Student: The site I'm looking at has an arginine on a loop, near a histidine and several greasy side chains. The target is pimeloyl-ACP methyl ester carboxylesterase from Armatimonas, and the binder is a nanobody, numbered sequentially.

Target: MKSLILLPGMNGKTSLYARVRPHFPELITPEWIEPEVNEPLVDYARRFAETLRPQITEPCMLGGTSFGGMVAHELAAALGLGSCLLISTVRTPAELPPDWQALRHLTVAGEEALWGQPRFKTRFLCWAAWATLTWELSDGAAAVETRLLHGDLDRTFPLECVQPDQVVVGGGHVLPMTHPEAVVAFISQSRFPSLEA

Starting nanobody: DVQLVESGGGVVQPGGSLRLSCVASGYDIDFLSMGWYRQAPGKEREKVAHIPPGFFTSYADSAKGRFTISRDESKNTVYLQMNSLRPEDTAAYYCRADFENPDSIYWGQGTLVTVSS

Where does it sit?

Tutor: Its CDR3 and neighboring residues surround that arginine, the target's Arg155. CDR1 lies by the target's Lys13, and CDR2 reaches Trp100. All structures and outcomes here are computed from a model's assessment of the interface, not measured.

Student: What does the first round, the binder's phenylalanine 56 to tryptophan, do?

Tutor: Predicted affinity is essentially unchanged. This CDR2 residue rests against the target's Trp100 and Leu103. The larger ring also reaches Asp99, to no evident benefit, so phenylalanine stays.

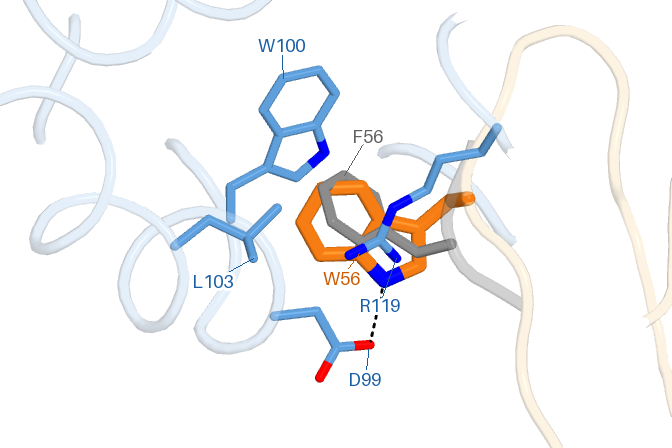
Phenylalanine 56 to tryptophan near the target's Asp99, Trp100 and Leu103, with the old side chain gray, the new one orange and target residues blue. Only one of the repeated predictions is pictured each time, with dashes for its possible hydrogen bonds; the text counts only contacts that most of the models share.

Student: And its neighbor, phenylalanine 55 to tryptophan?

Tutor: That ranks level with the start and is not kept. Both rings touch the target's Trp100, Arg119 and Phe120. Tryptophan trades Met10 and Leu125 for Ala129, apparently an even exchange of nonpolar surface.

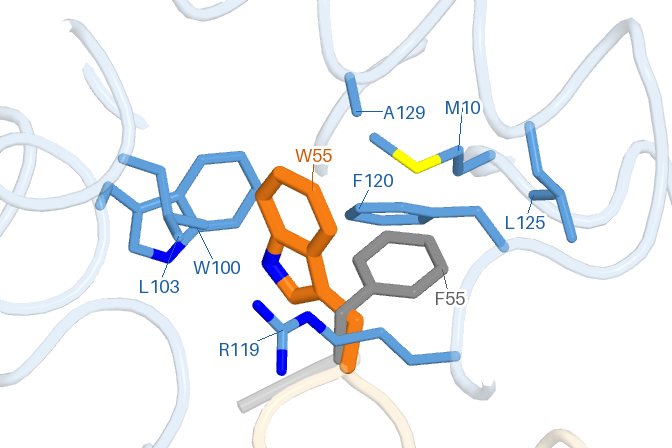
Phenylalanine 55 to tryptophan among the target's Met10, Trp100, Phe120, Leu125 and Ala129.

Student: How about proline 53 to histidine, with phenylalanine 56 to tryptophan?

Tutor: The pair makes no real difference to predicted binding. Histidine meets the target's His173 and Val174 just as proline does, and tryptophan again adds Asp99. The starting design remains the best so far.

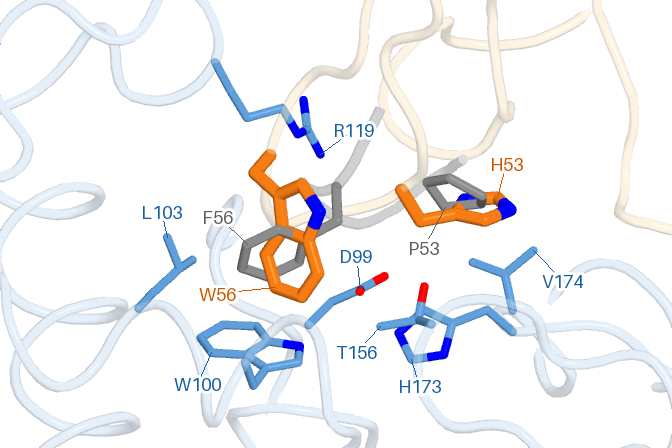
Proline 53 to histidine and phenylalanine 56 to tryptophan, with the target's His173, Val174, Asp99 and Trp100.

Student: In CDR3, what about glutamate 100 to aspartate?

Tutor: Predicted affinity rises, making this the best design so far. Either acid forms a salt bridge with the target's Arg155 and hydrogen bonds to the backbone of Arg155 and His173, despite the like charge of Asp154 nearby. The contacts don't explain the gain, though a shorter side chain may lose less freedom on making those bonds.

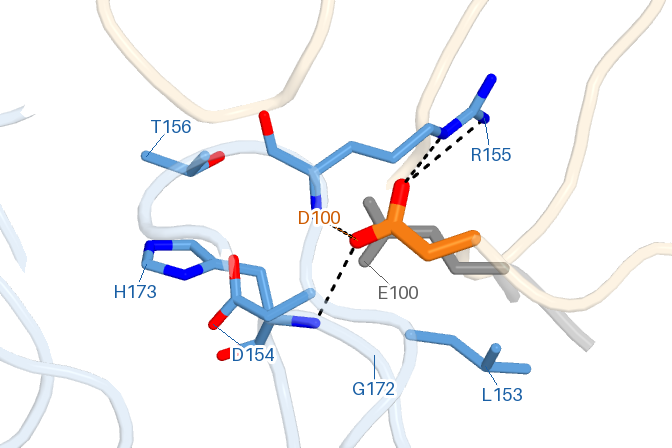
Glutamate 100 to aspartate beside the target's Asp154, Arg155 and His173.

Student: Next door, asparagine 101 to threonine?

Tutor: The ranking holds steady, and asparagine stays. Threonine keeps contact with the target's Leu153 but loses the hydrogen bond to Gly170's backbone, suggesting that bond is dispensable.

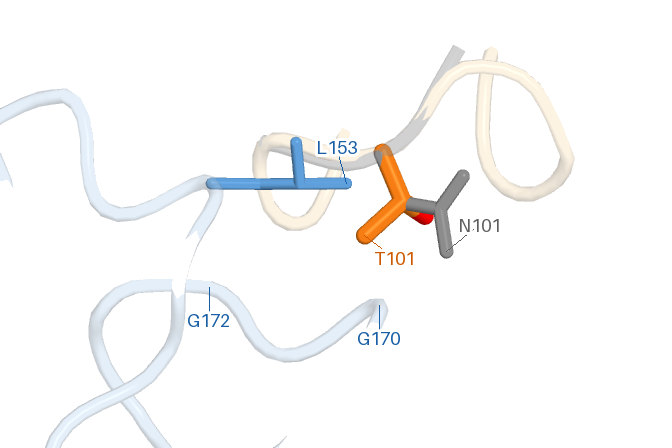
Asparagine 101 to threonine near the target's Leu153 and Gly170.

Student: What comes of serine 58 to asparagine?

Tutor: No appreciable change in predicted affinity. Neither side chain at this CDR2 position makes lasting contact with the target, and serine is retained.

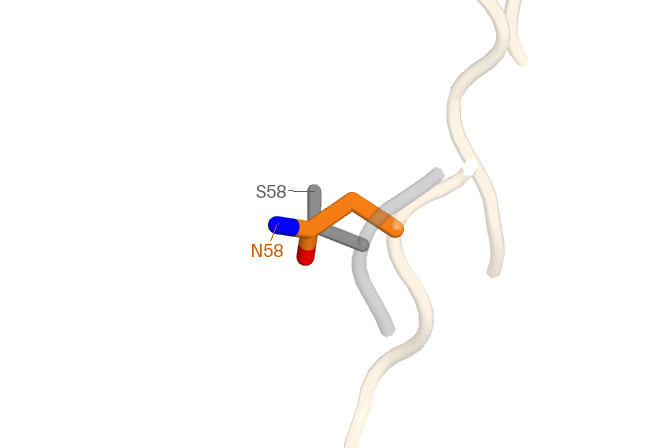
Serine 58 to asparagine, with no target residue close enough to draw.

Student: And proline 52 to tyrosine together with phenylalanine 99 to leucine?

Tutor: The combination is predicted to strengthen binding and becomes the best design so far. In CDR2, proline only grazes the target's Arg119 and Thr156, whereas tyrosine lies against Arg155, a common pairing of aromatic ring and cation. In CDR3, leucine keeps the target's Thr178 but gives up Val174. Elsewhere, the binder's Thr57 gains contact with Arg119, and its His50 loses a hydrogen bond to Arg155. Neither substitution can be credited alone.

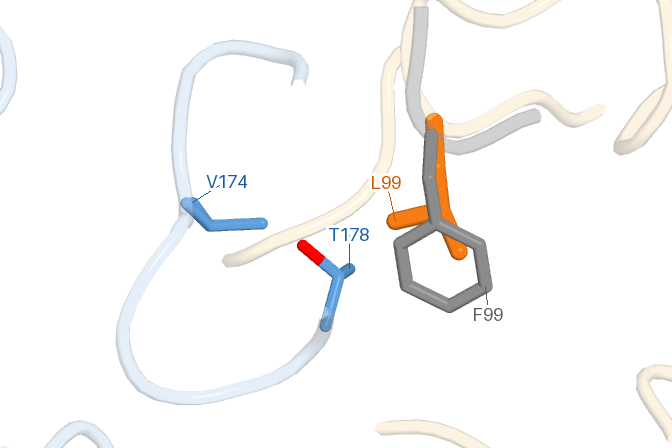
Phenylalanine 99 to leucine beside the target's Val174 and Thr178.

Student: What happens now with aspartate 100 to glutamate?

Tutor: It ranks lower, so aspartate stays. The salt bridge and backbone hydrogen bonds survive, but both this residue and the binder's Asn101 lose touch with the target's Leu153. The shorter acid may let the loop settle closer.

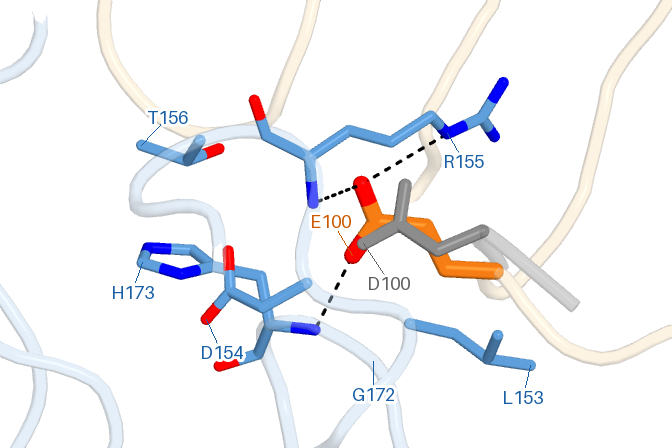
Aspartate 100 to glutamate near the target's Leu153, Arg155 and His173.

Student: How do phenylalanine 31 to tryptophan and phenylalanine 56 to isoleucine fare together?

Tutor: They tie with the best design so far and are not adopted. In CDR1, tryptophan keeps the target's Lys13, Leu16, Val174 and Met177 and adds Asn11. Phe56 touches only the target's Asp99 by now, and isoleucine adds Trp100. However, the binder's Asp100 loses its hydrogen bond to Arg155's backbone, so gains and losses may cancel.

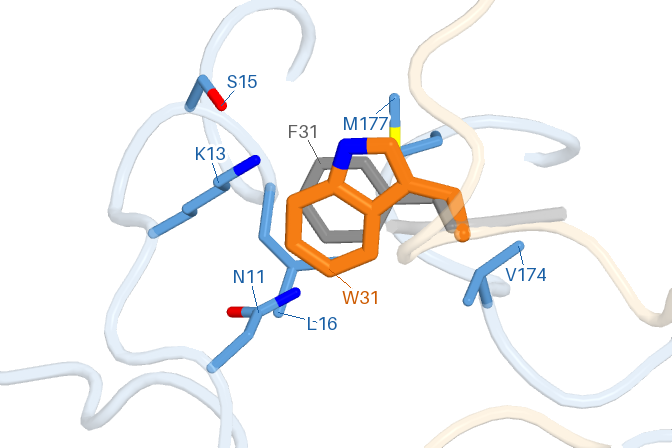
Phenylalanine 31 to tryptophan among the target's Asn11, Lys13, Leu16, Val174 and Met177.

Student: Aspartate 100 to tyrosine?

Tutor: Predicted affinity falls sharply. The ring still touches the target's Arg155 and Gly172, but the salt bridge and both backbone hydrogen bonds vanish. Bulk seems a poor replacement for a carboxylate here.

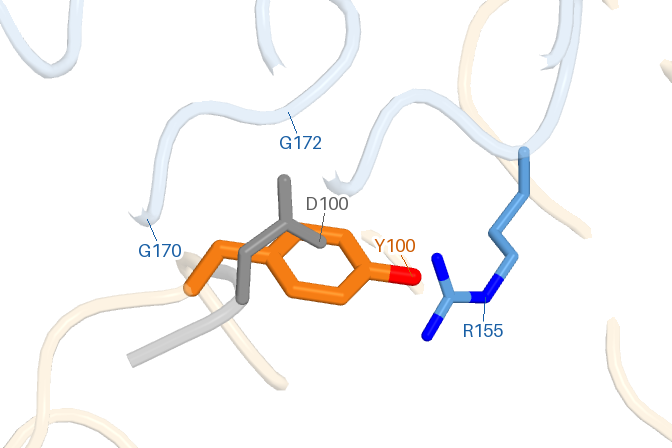
Aspartate 100 to tyrosine, with the old binder laid onto the new pose, near the target's Arg155 and Gly172.

Student: And aspartate 100 to asparagine?

Tutor: That is also far inferior by the score. Asparagine is nearly the same shape and hydrogen bonds to the target's Arg155, yet loses the salt bridge and the backbone bonds. The negative charge appears to matter more than any repulsion from the target's Asp154, so aspartate remains.

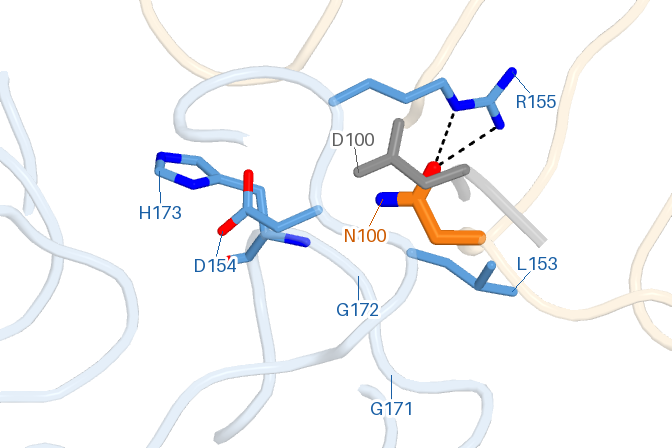
Aspartate 100 to asparagine beside the target's Asp154, Arg155 and Gly172.

Student: In CDR1, what about phenylalanine 31 to lysine?

Tutor: It is predicted to destabilize the complex greatly. The model cannot place this variant reliably, so its contacts are unknown. Plausibly, a positive charge is unwelcome where the ring sat, against the target's Leu16, Val174 and Met177 and beside Lys13.

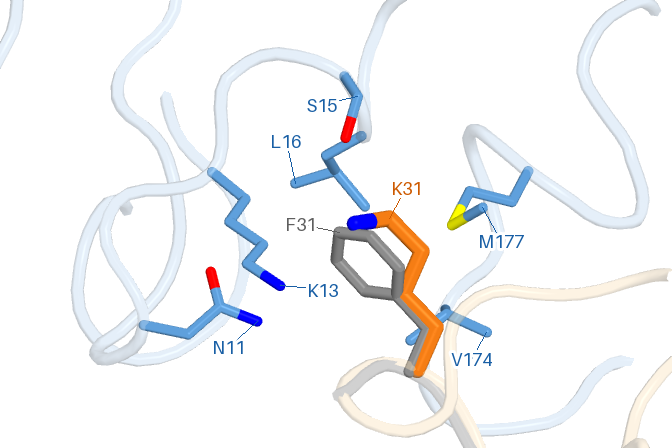
Phenylalanine 31 to lysine, laid onto the earlier design's pose, near the target's Lys13, Leu16, Val174 and Met177.

Student: Then phenylalanine 31 to leucine?

Tutor: Leucine ranks much lower too, and phenylalanine stays. It reaches the target's Val174 and Met177 but not Lys13 or Leu16. Since tryptophan was tolerated in a paired substitution, the patch seems to need a broad ring as well as hydrophobicity.

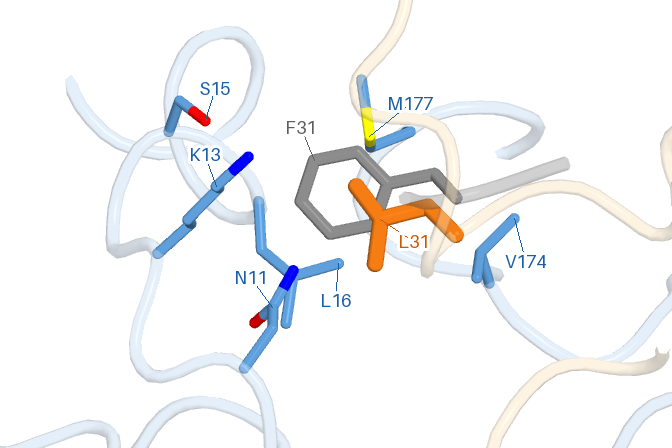
Phenylalanine 31 to leucine near the target's Lys13, Leu16, Val174 and Met177.

Student: What does phenylalanine 56 to methionine do?

Tutor: It is superior by the score and becomes the best design so far. Where the ring touches only the target's Asp99, methionine also reaches Trp100 and Leu103, and the binder's Phe55 gains Leu103. Tryptophan made the same contacts in earlier designs without a gain, so methionine's flexibility may give a better fit.

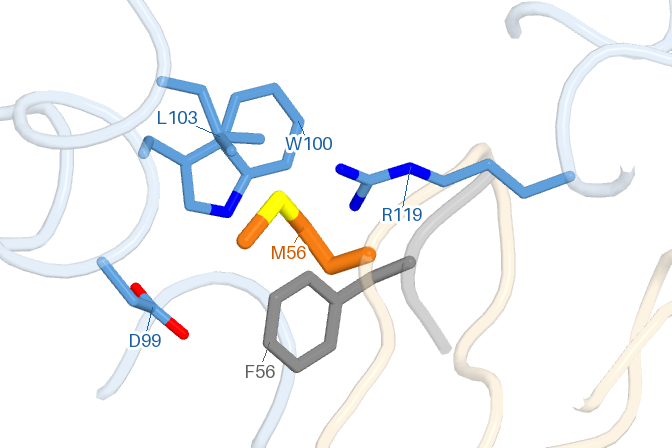
Phenylalanine 56 to methionine against the target's Asp99, Trp100 and Leu103.

Student: In CDR3, aspartate 98 to tryptophan?

Tutor: That is predicted to weaken binding severely and is dropped. Asp98 forms its own salt bridge with the target's Arg155, while tryptophan finds no stable partner. The binder's Ser33 also loses its hydrogen bond to Arg155, suggesting that the network around the arginine is disturbed.

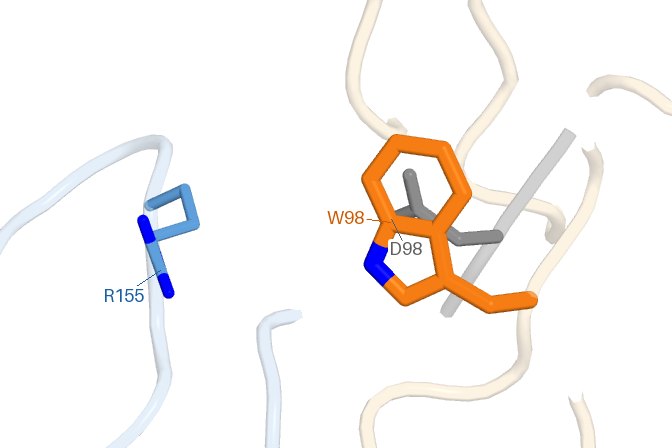
Aspartate 98 to tryptophan beside the target's Arg155.

Student: How about threonine 57 to proline?

Tutor: Predicted affinity falls steeply, so threonine stays. Proline still touches the target's Arg119 but loses the hydrogen bond, having neither a hydroxyl nor a backbone NH. Its rigidity may also distort CDR2, since the binder's Phe55 loses the target's Leu103 and Ala129.

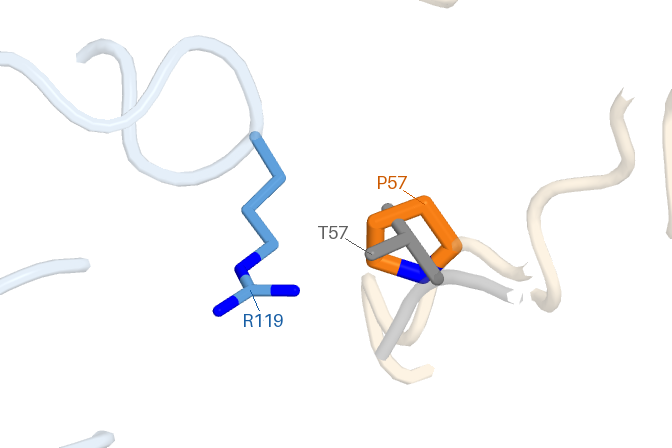
Threonine 57 to proline beside the target's Arg119.

Student: And isoleucine 29 to valine with methionine 56 to phenylalanine?

Tutor: The pair ranks lower and is not kept. Position 29 in CDR1 has no sustained target contact either way, and phenylalanine here meets the target's Asp99, Trp100 and Leu103 as methionine does. The contacts offer no explanation. The result fits the earlier preference for methionine, but valine could contribute.

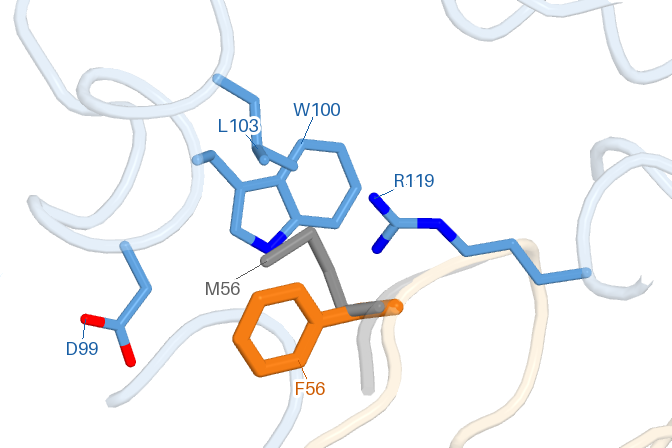
Methionine 56 to phenylalanine near the target's Asp99, Trp100 and Leu103.

Student: What about isoleucine 51 to tryptophan?

Tutor: A large loss of binding is predicted. Isoleucine only brushes the target's Arg119, and tryptophan makes fuller contact. But the binder's Phe55 leaves the target's Trp100 and Leu103 for Asn11 and Leu125, so the extra bulk probably displaces CDR2.

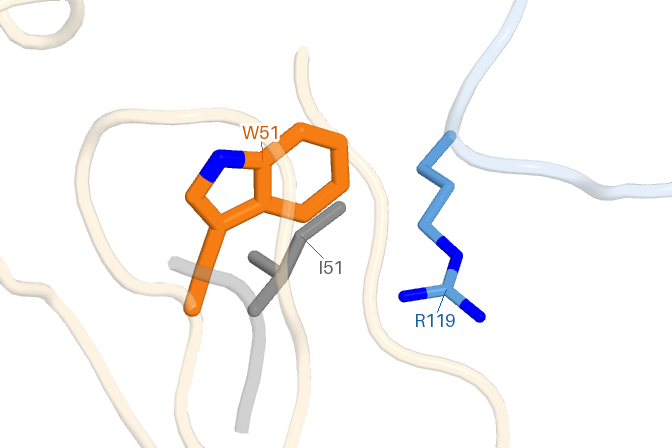
Isoleucine 51 to tryptophan beside the target's Arg119.

Student: Which design is best overall?

Tutor: The one carrying glutamate 100 to aspartate, proline 52 to tyrosine, phenylalanine 99 to leucine and phenylalanine 56 to methionine. It ranks far higher than the start, with a confidently predicted interface.

Final nanobody: DVQLVESGGGVVQPGGSLRLSCVASGYDIDFLSMGWYRQAPGKEREKVAHIYPGFMTSYADSAKGRFTISRDESKNTVYLQMNSLRPEDTAAYYCRADLDNPDSIYWGQGTLVTVSS

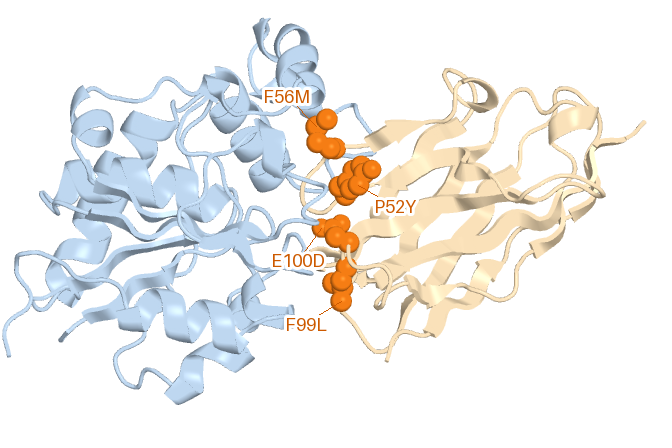
The whole final complex, with the target pale blue, the binder pale orange and side chains that differ from the start as orange spheres.

Student: So what does this target want from a binder?

Tutor: The predictions favor acids at binder positions 98 and 100 to hold the target's Arg155, with aspartate preferred at 100. Tyr52 and Leu99 are favored as a pair. Position 31 suits an aromatic ring spanning the target's Lys13, Leu16, Val174 and Met177. The patch around the target's Trp100 accepts phenylalanine or tryptophan at binder position 55 and favors methionine at 56, while the binder's Thr57 hydrogen bonds to Arg119.

The predictions argue against removing either acid, putting lysine or leucine at 31, proline at 57 or tryptophan at 51. They give little reason to enlarge a side chain merely to touch more of the target.